# A Helical Minibinder for an HsdR N-terminal Domain Protein

The binder covers a surface of helices, strands and loops, where nonpolar side chains lie among polar and charged ones. This surface belongs to the target, a type I restriction enzyme HsdR N-terminal domain-containing protein from Saprospiraceae. All structures and binding changes described here are computed, not observed.

Target sequence: MISLQHIDLLSLQSGLKYGKDENGIAVVFDRVRRKNVRATPEEIVRQLWIIYFLENLKLNPKLIAVERSFMIQGRQRRFDLVIFDKTAKPVLLAEFKAPEVKVTQLTFDQIGHYNMELRVPYALVSNGSQHYCFVIDDEKRGFEFLTEIPLSPRNGT

Starting binder, 79 residues: DDEINKELRAFLKKLSKKELKKALKILKPLMKVFEKMQDLKEIFHDDDDDDDDDDIFAQAQIEFMLIYMMVQQVLNQMQ

Co-folded model of the target and the binder:
């Protein structure tokens, strides 16, 4: 099990844009949804990842969806973030946790099952400090952990 | 804030694995306390003087969450 420890999300925190809504509730700006959202610990992890995708990987924000649902075996399943290719096919499913939540093997098994059902090759799981990216291996019916997130503008993402 | 974060990271890098793990054990319940203080403030919403207050408990929760992430990051780099 190999983590992406070279990724420093905290170095991106200056890119977070905080505010308050009309009720005084703390919010943070979401560049993908182009609106303010409630600033919970899990949401901050998601927003740091959005900054990483847009600034470090230079991905197209129009190919990123937040809290997107898919029909799987007749039921809706919602994913924290989805990245699509230029043909509008999903290529990466992401799940984010608050920093104090431990990332476990059960987490990988659950998201990997959805990747197989939806034929989505990549998954990302992160609690802000521990990050894992893996690819579905259809031949071995398993996962291979990656040392990099294999997305870039050159690859149609 | 960037200068404060650099100083905090440098301080954390001088700590042992045991000290960093103790810091995580302290920070986690503090974040929960601020979460519960937010819940209590919403339940006892019977005054209108919060116009001069920011959401101080949410801000504190987020600040401690960011410190928690930094401690975990430093701890992970010691492997």
């Amino acid at each position: 099990m190999i983590s992406l420890q070279h990724i420093d999300l905290l170095s991106l925190q200056s890119g977070l844009k905080y505010g308050k809504d009309e009720n005084g509730i703390a919010v943070v700006f979401d560049r993908v949804r182009r609106k303010n959202v409630r600033a919970t610990p899990e949401e901050i992890v998601r927003q740091l990842w959005i900054i990483y995708f847009l600034e470090n990987l230079k991905l197209n924000p129009k190919l990123i969806a937040v809290e997107r649902s898919f029909m799987i075996q007749g039921r809706q399943r919602r994913f924290d973030l989805v990245i699509f290719d230029k043909t509008a096919k999903p290529v990466l499913l992401a799940e984010f946790k608050a920093p104090e939540v431990k990332v476990t093997q059960l987490t990988f098994d659950q998201i990997g099952h959805y990747n197989m059902e939806l034929r989505v090759p990549y998954a990302l799981v992160s609690n802000g400090s521990q990050h894992y990216c893996f690819v579905i291996d259809d031949e071995k019916r398993g996962f291979e952990f990656l040392t990099e997130i294999p997305l870039s503008p050159r690859n149609g993402t | 804030d960037d200068e404060i974060n650099k100083e905090l990271r440098a301080f954390l890098k001088k700590l042992s694995k045991k000290e960093l793990k103790k810091a995580l054990k302290i920070l986690k319940p503090l974040m929960k306390v601020f979460e519960k203080m937010q819940d209590l403030k919403e339940i006892f919403h019977d005054d209108d003087d919060d116009d001069d207050d920011d959401d101080i408990f949410a801000q504190a929760q987020i600040e401690f969450m960011l410190i928690y992430m930094m401690v975990q990051q430093v701890l992970n780099q010691m492997q």

Each candidate is built from the working design, the best so far, and compared with it. All replacements are in the binder.

## Gln61 to Tyr

Gln61, in helix 3, rests against target Pro41. The candidate is predicted to bind about as well as the starting design and is set aside. The ring only grazes target Ala26, Ala39, Thr40 and Pro41, apparently adding little.

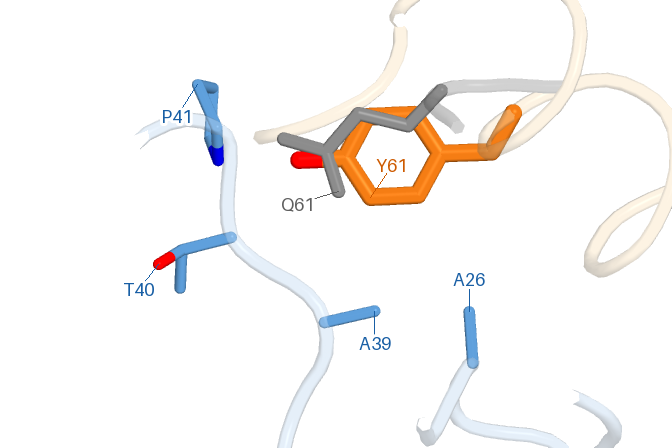
Gln61 to Tyr near target Ala26, Ala39, Thr40 and Pro41, with the old binder superposed on the new pose (old side chain gray, new orange, target blue). Here and below, any dashes link polar atoms that lie close in one sampled model; the discussion ignores those that don't recur across predictions.

## Glu42 to Ala, Glu63 to Gln, Met78 to Lys

Glu42, in helix 2, forms a salt bridge with target Arg38; the other two, in helix 3, lack stable contacts. This candidate is modelled as an equally good binder and is not kept. Ala42 meets target Ile25, and Gln63 brushes target Tyr18. The bridge may be dispensable, or its loss offset.

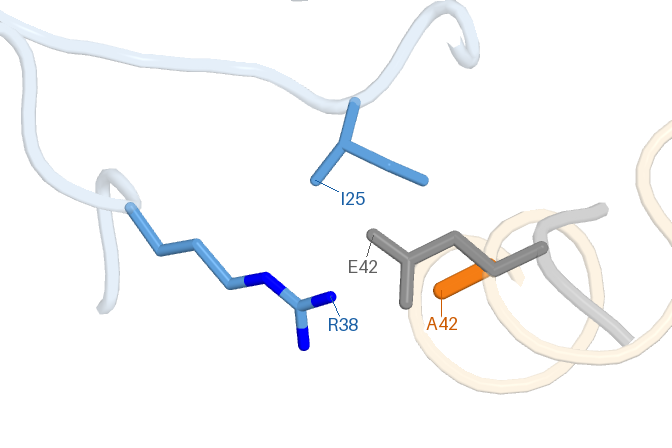
Glu42 to Ala beside target Ile25 and Arg38, with the old binder superposed on the new pose.

## Ser16 to Thr, Met65 to Ile, Gln72 to Lys

Ser16 is a loop residue without lasting target contact. In helix 3, Met65 lies against target Pro41, Ile44 and Pro99, and Gln72 against target Ser129. Predicted binding proves superior, and this becomes the working design. Ile65 retains Pro41 and Ile44, while Lys72 skims Pro99 and Ser129. A more rigid hydrophobic side chain may suit position 65, although the three effects cannot be separated.

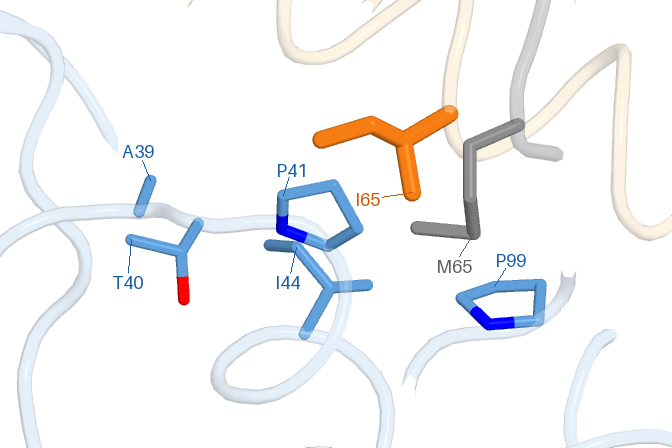
Met65 to Ile near target Pro41, Ile44 and Pro99.

## Arg9 to Tyr, Lys28 to Met, Lys72 to Leu

Arg9, in helix 1, grazes target Asp8 and Leu10; Lys28, in helix 2, touches target Glu100; Lys72 skims target Pro99 and Ser129. The prediction is far worse, and the candidate is discarded. Tyr9 loses contact, Met28 still meets Glu100, and Leu72 meets Pro99. Removing three positive charges may weaken attraction to the target's acidic residues.

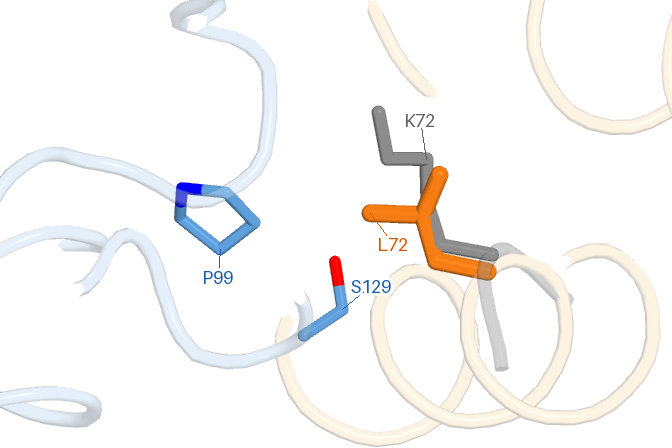
Lys72 to Leu near target Pro99 and Ser129.

## Gln59 to Thr

Gln59, in helix 3, has no persistent target contact. The candidate is expected to bind as strongly as the working design, which stands. Threonine makes no contact either.

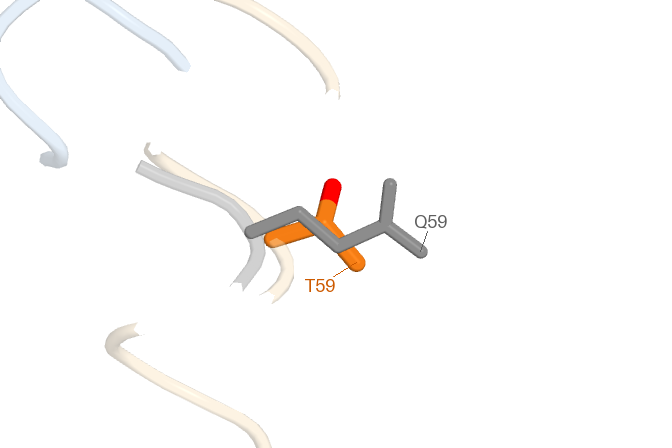
Gln59 to Thr, with no target residue close enough to draw.

## His45 to Gln

His45, in a loop, lightly touches target Asn23. Binding is predicted to stay about the same, so histidine remains. Glutamine loses that marginal contact, while binder Asp50 gains a salt bridge to target Lys20 without evident benefit.

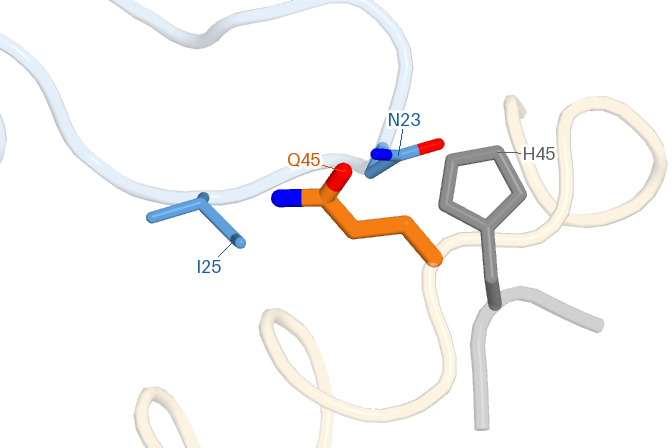
His45 to Gln near target Asn23 and Ile25.

## Glu42 to Lys

Glu42 touches target Ile25 and pairs with target Arg38. The candidate is computed to be about as good a binder as the working design, and is not adopted. Lys42 merely grazes Ile25. Tolerance of charge reversal suggests that this bridge contributes little, as is common for solvent-exposed ion pairs.

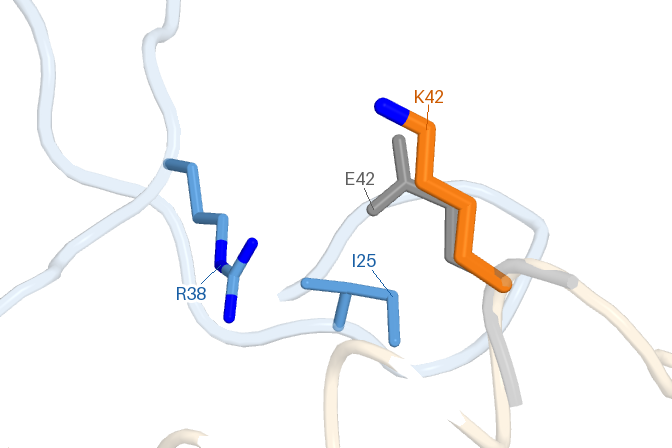
Glu42 to Lys beside target Ile25 and Arg38.

## Asp54 to Ser

Asp54, in helix 3, lies against target Lys20 and Gly24. Modelled binding is indistinguishable from the working design's, and aspartate stays. Serine hydrogen-bonds to Lys20, so a neutral polar group seems sufficient.

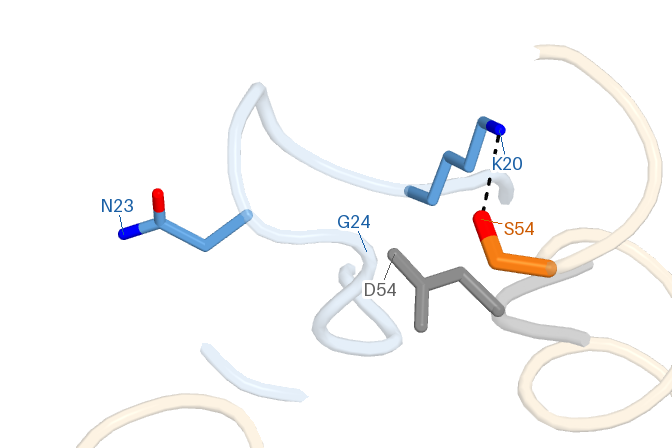
Asp54 to Ser near target Lys20, Asn23 and Gly24.

## Glu42 to Asp, Ala58 to Leu, Met70 to Leu

Glu42 contacts target Ile25 and Arg38. In helix 3, Ala58 touches target Ala26, and Met70 target Leu10. The candidate comes out worse in the prediction and is dropped. All these contacts persist, and Leu58 also reaches target Gly19, but binder Asp54, Asp55 and Ile62 each lose a contact. Leucine's bulk at 58 may push the helix off the target's strands.

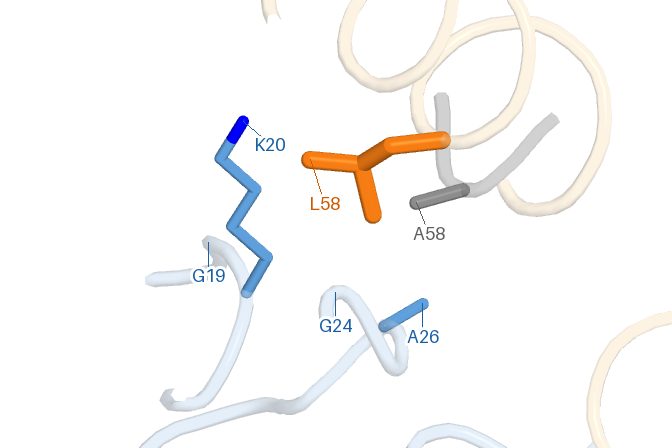
Ala58 to Leu near target Gly19, Lys20, Gly24 and Ala26.

## Glu35 to Asp, Asp54 to Pro, Ile62 to Trp

Glu35, in helix 2, has a backbone hydrogen bond with target Arg38. Asp54 touches target Lys20 and Gly24, and Ile62, in helix 3, target Tyr18, Ala26 and Ala39. Binding is predicted to be less strong, so the working design stands. Asp35 adds a salt bridge to Arg38, and Trp62 spreads to target Leu16, Val28 and Ile44, but Pro54 loses contact. Proline may distort the helix, or tryptophan may crowd the site.

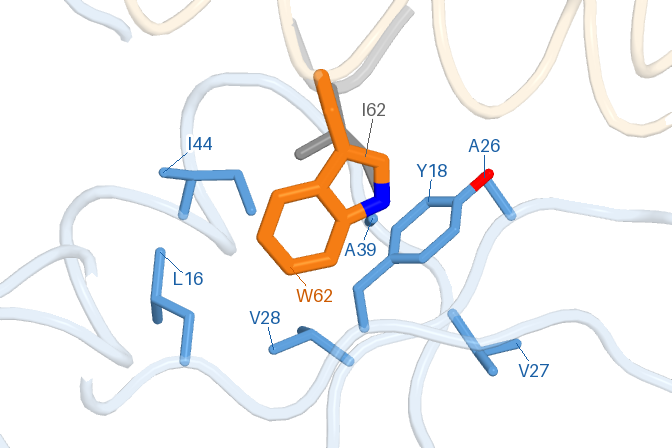
Ile62 to Trp among target Leu16, Tyr18, Ala26, Val28, Ala39 and Ile44.

## Gln61 to Tyr, with Ile65 present

Gln61 now only brushes target Ala26 and Ala39. The candidate is predicted to bind more avidly and becomes the working design. Tyrosine makes the same light contacts as in its earlier, neutral test, so they do not explain the difference. Perhaps Ile65, one turn away, changes how the ring settles.

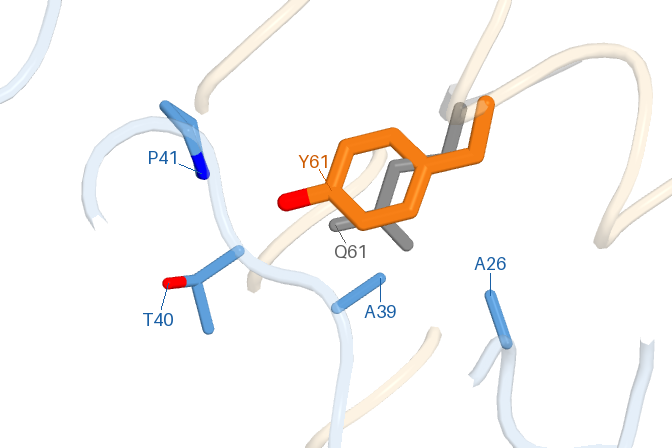
Gln61 to Tyr near target Ala26, Ala39, Thr40 and Pro41.

## Asn5 to Ser, Lys41 to Ala, Tyr61 to His

Asn5, in helix 1, grazes target Gln13; Lys41, in helix 2, rests on target Ile25; Tyr61 skims target Ala26 and Ala39 to Pro41. This candidate is modelled as the weaker binder and is not kept. Ala41 loses contact, and His61 brushes only Ala39 and Pro41. Both smaller side chains cover less surface, a plausible cause.

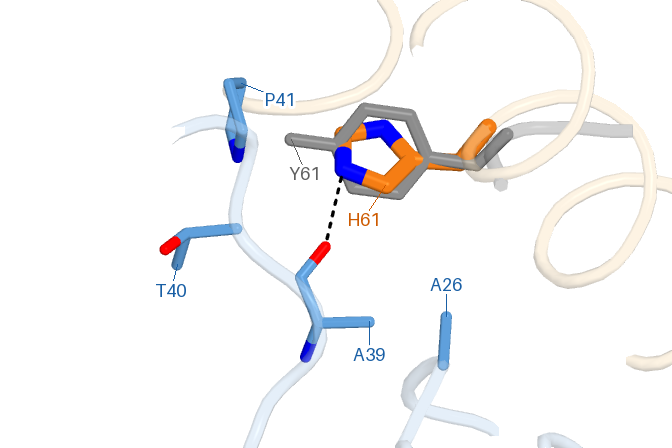
Tyr61 to His near target Ala26, Ala39, Thr40 and Pro41.

## Glu42 to Val, Ile62 to Val, Met69 to Asn

Glu42 pairs with target Arg38, and Ile62 touches target Tyr18, Ala26 and Ala39. Met69, in helix 3, sits among target Leu10, Val45, Leu48, Pro99 and Gly128. Predicted binding is far inferior, and the candidate is discarded. It cannot be placed reliably, leaving its contacts unknown. Polar asparagine in a hydrophobic pocket is a likely culprit, though either valine may contribute.

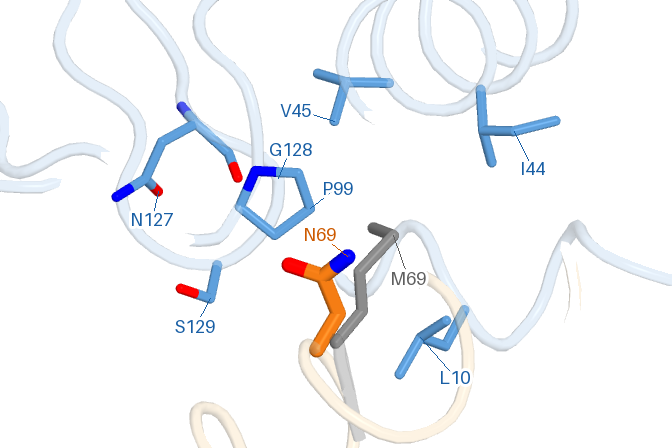
Met69 to Asn near target Leu10, Val45, Pro99 and Gly128, with the candidate superposed on the earlier design's pose.

## Lys41 to Asn, Tyr61 to Ile, Asn76 to His

Lys41 rests on target Ile25, and Tyr61 skims the patch around target Ala39. Asn76, in helix 3, hydrogen-bonds to target Ser129 and touches target Gln130. The computed outcome is far worse, and nothing is retained. Asn41 only grazes target Asn23, Ile61 only Ala39, and His76 loses the hydrogen bond. These losses may add up.

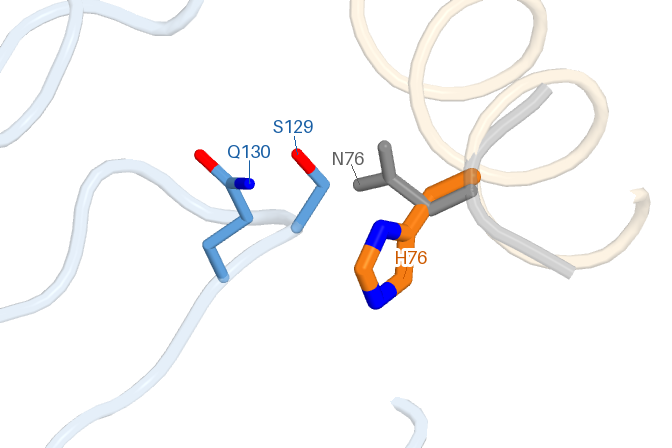
Asn76 to His beside target Ser129 and Gln130.

## Glu35 to Tyr

Glu35 lies against target Pro41, near the like charge of target Glu100. The candidate is expected to bind less strongly, so glutamate stays. Tyrosine hydrogen-bonds to target Arg38 and touches target Thr40, but binder Met31, Gln38 and Glu42 lose contacts. The ring may displace helix 2, outweighing any relief of repulsion.

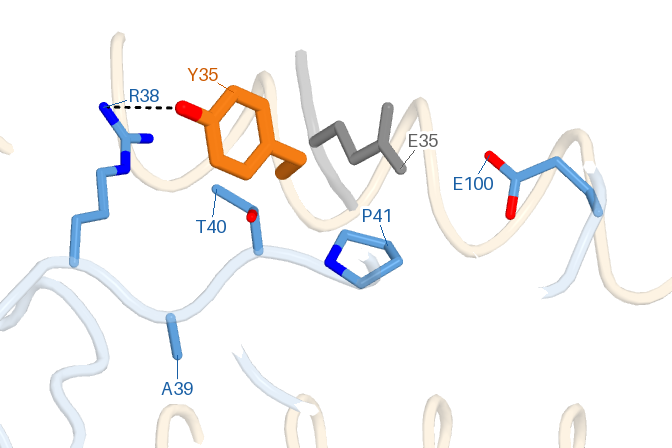
Glu35 to Tyr near target Arg38, Thr40, Pro41 and Glu100.

## Asp55 to Glu, Ile62 to Leu, Met69 to Ile

Asp55, in helix 3, forms a salt bridge with target Lys20. Ile62 touches target Tyr18, Ala26 and Ala39, and Met69 occupies the pocket beside target Leu10. The candidate is predicted to bind more avidly and becomes the working design. Glu55 only brushes Lys20. Leu62 meets Tyr18 and target Ile44, with a backbone hydrogen bond to Tyr18, while Ile69 keeps Leu10 and target Pro99. Better fit may explain the gain, but no replacement is isolated.

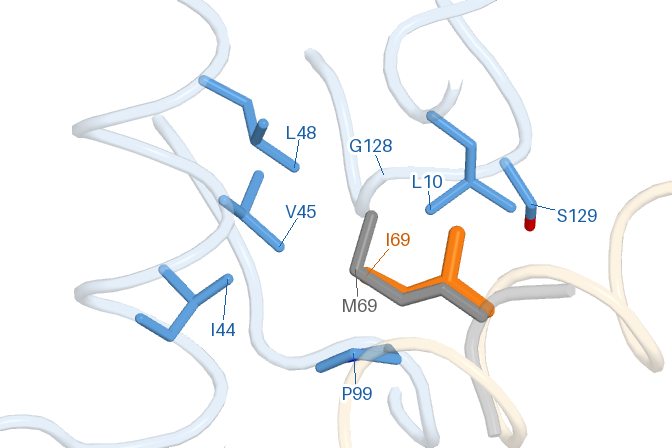
Met69 to Ile near target Leu10, Val45, Leu48 and Pro99.

## The final design

This last candidate is the best overall, with a confidently modelled interface and far better predicted binding than the start. It carries Thr16, Glu55, Tyr61, Leu62, Ile65, Ile69 and Lys72.

Final sequence: DDEINKELRAFLKKLTKKELKKALKILKPLMKVFEKMQDLKEIFHDDDDDDDDDEIFAQAYLEFILIYIMVKQVLNQMQ

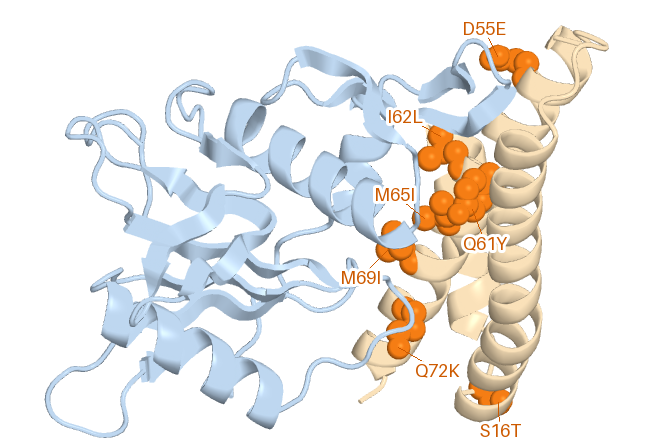
The final complex, with the target pale blue, the binder pale orange and side chains differing from the start as orange spheres.

## What the target asks of a binder

The predictions favor a hydrophobic face on helix 3, with medium-sized aliphatic side chains at binder positions 62, 65, 66 and 69 covering target Leu10, Tyr18, Pro41, Ile44 and Pro99. Alongside Ile65, they prefer tyrosine to glutamine at 61. With less certainty, because these positions changed in groups, they favor a small residue at 58, lysine at 41, asparagine at 76 facing target Ser129, and positive charges at 9, 28 and 72. Binder positions 42, 45, 54 and 59 tolerate the polar replacements tested singly.

The predictions argue against tyrosine at 35 and, more tentatively, proline at 54, tryptophan at 62 and a polar residue at 69. Additional contacts alone do not ensure better predicted binding.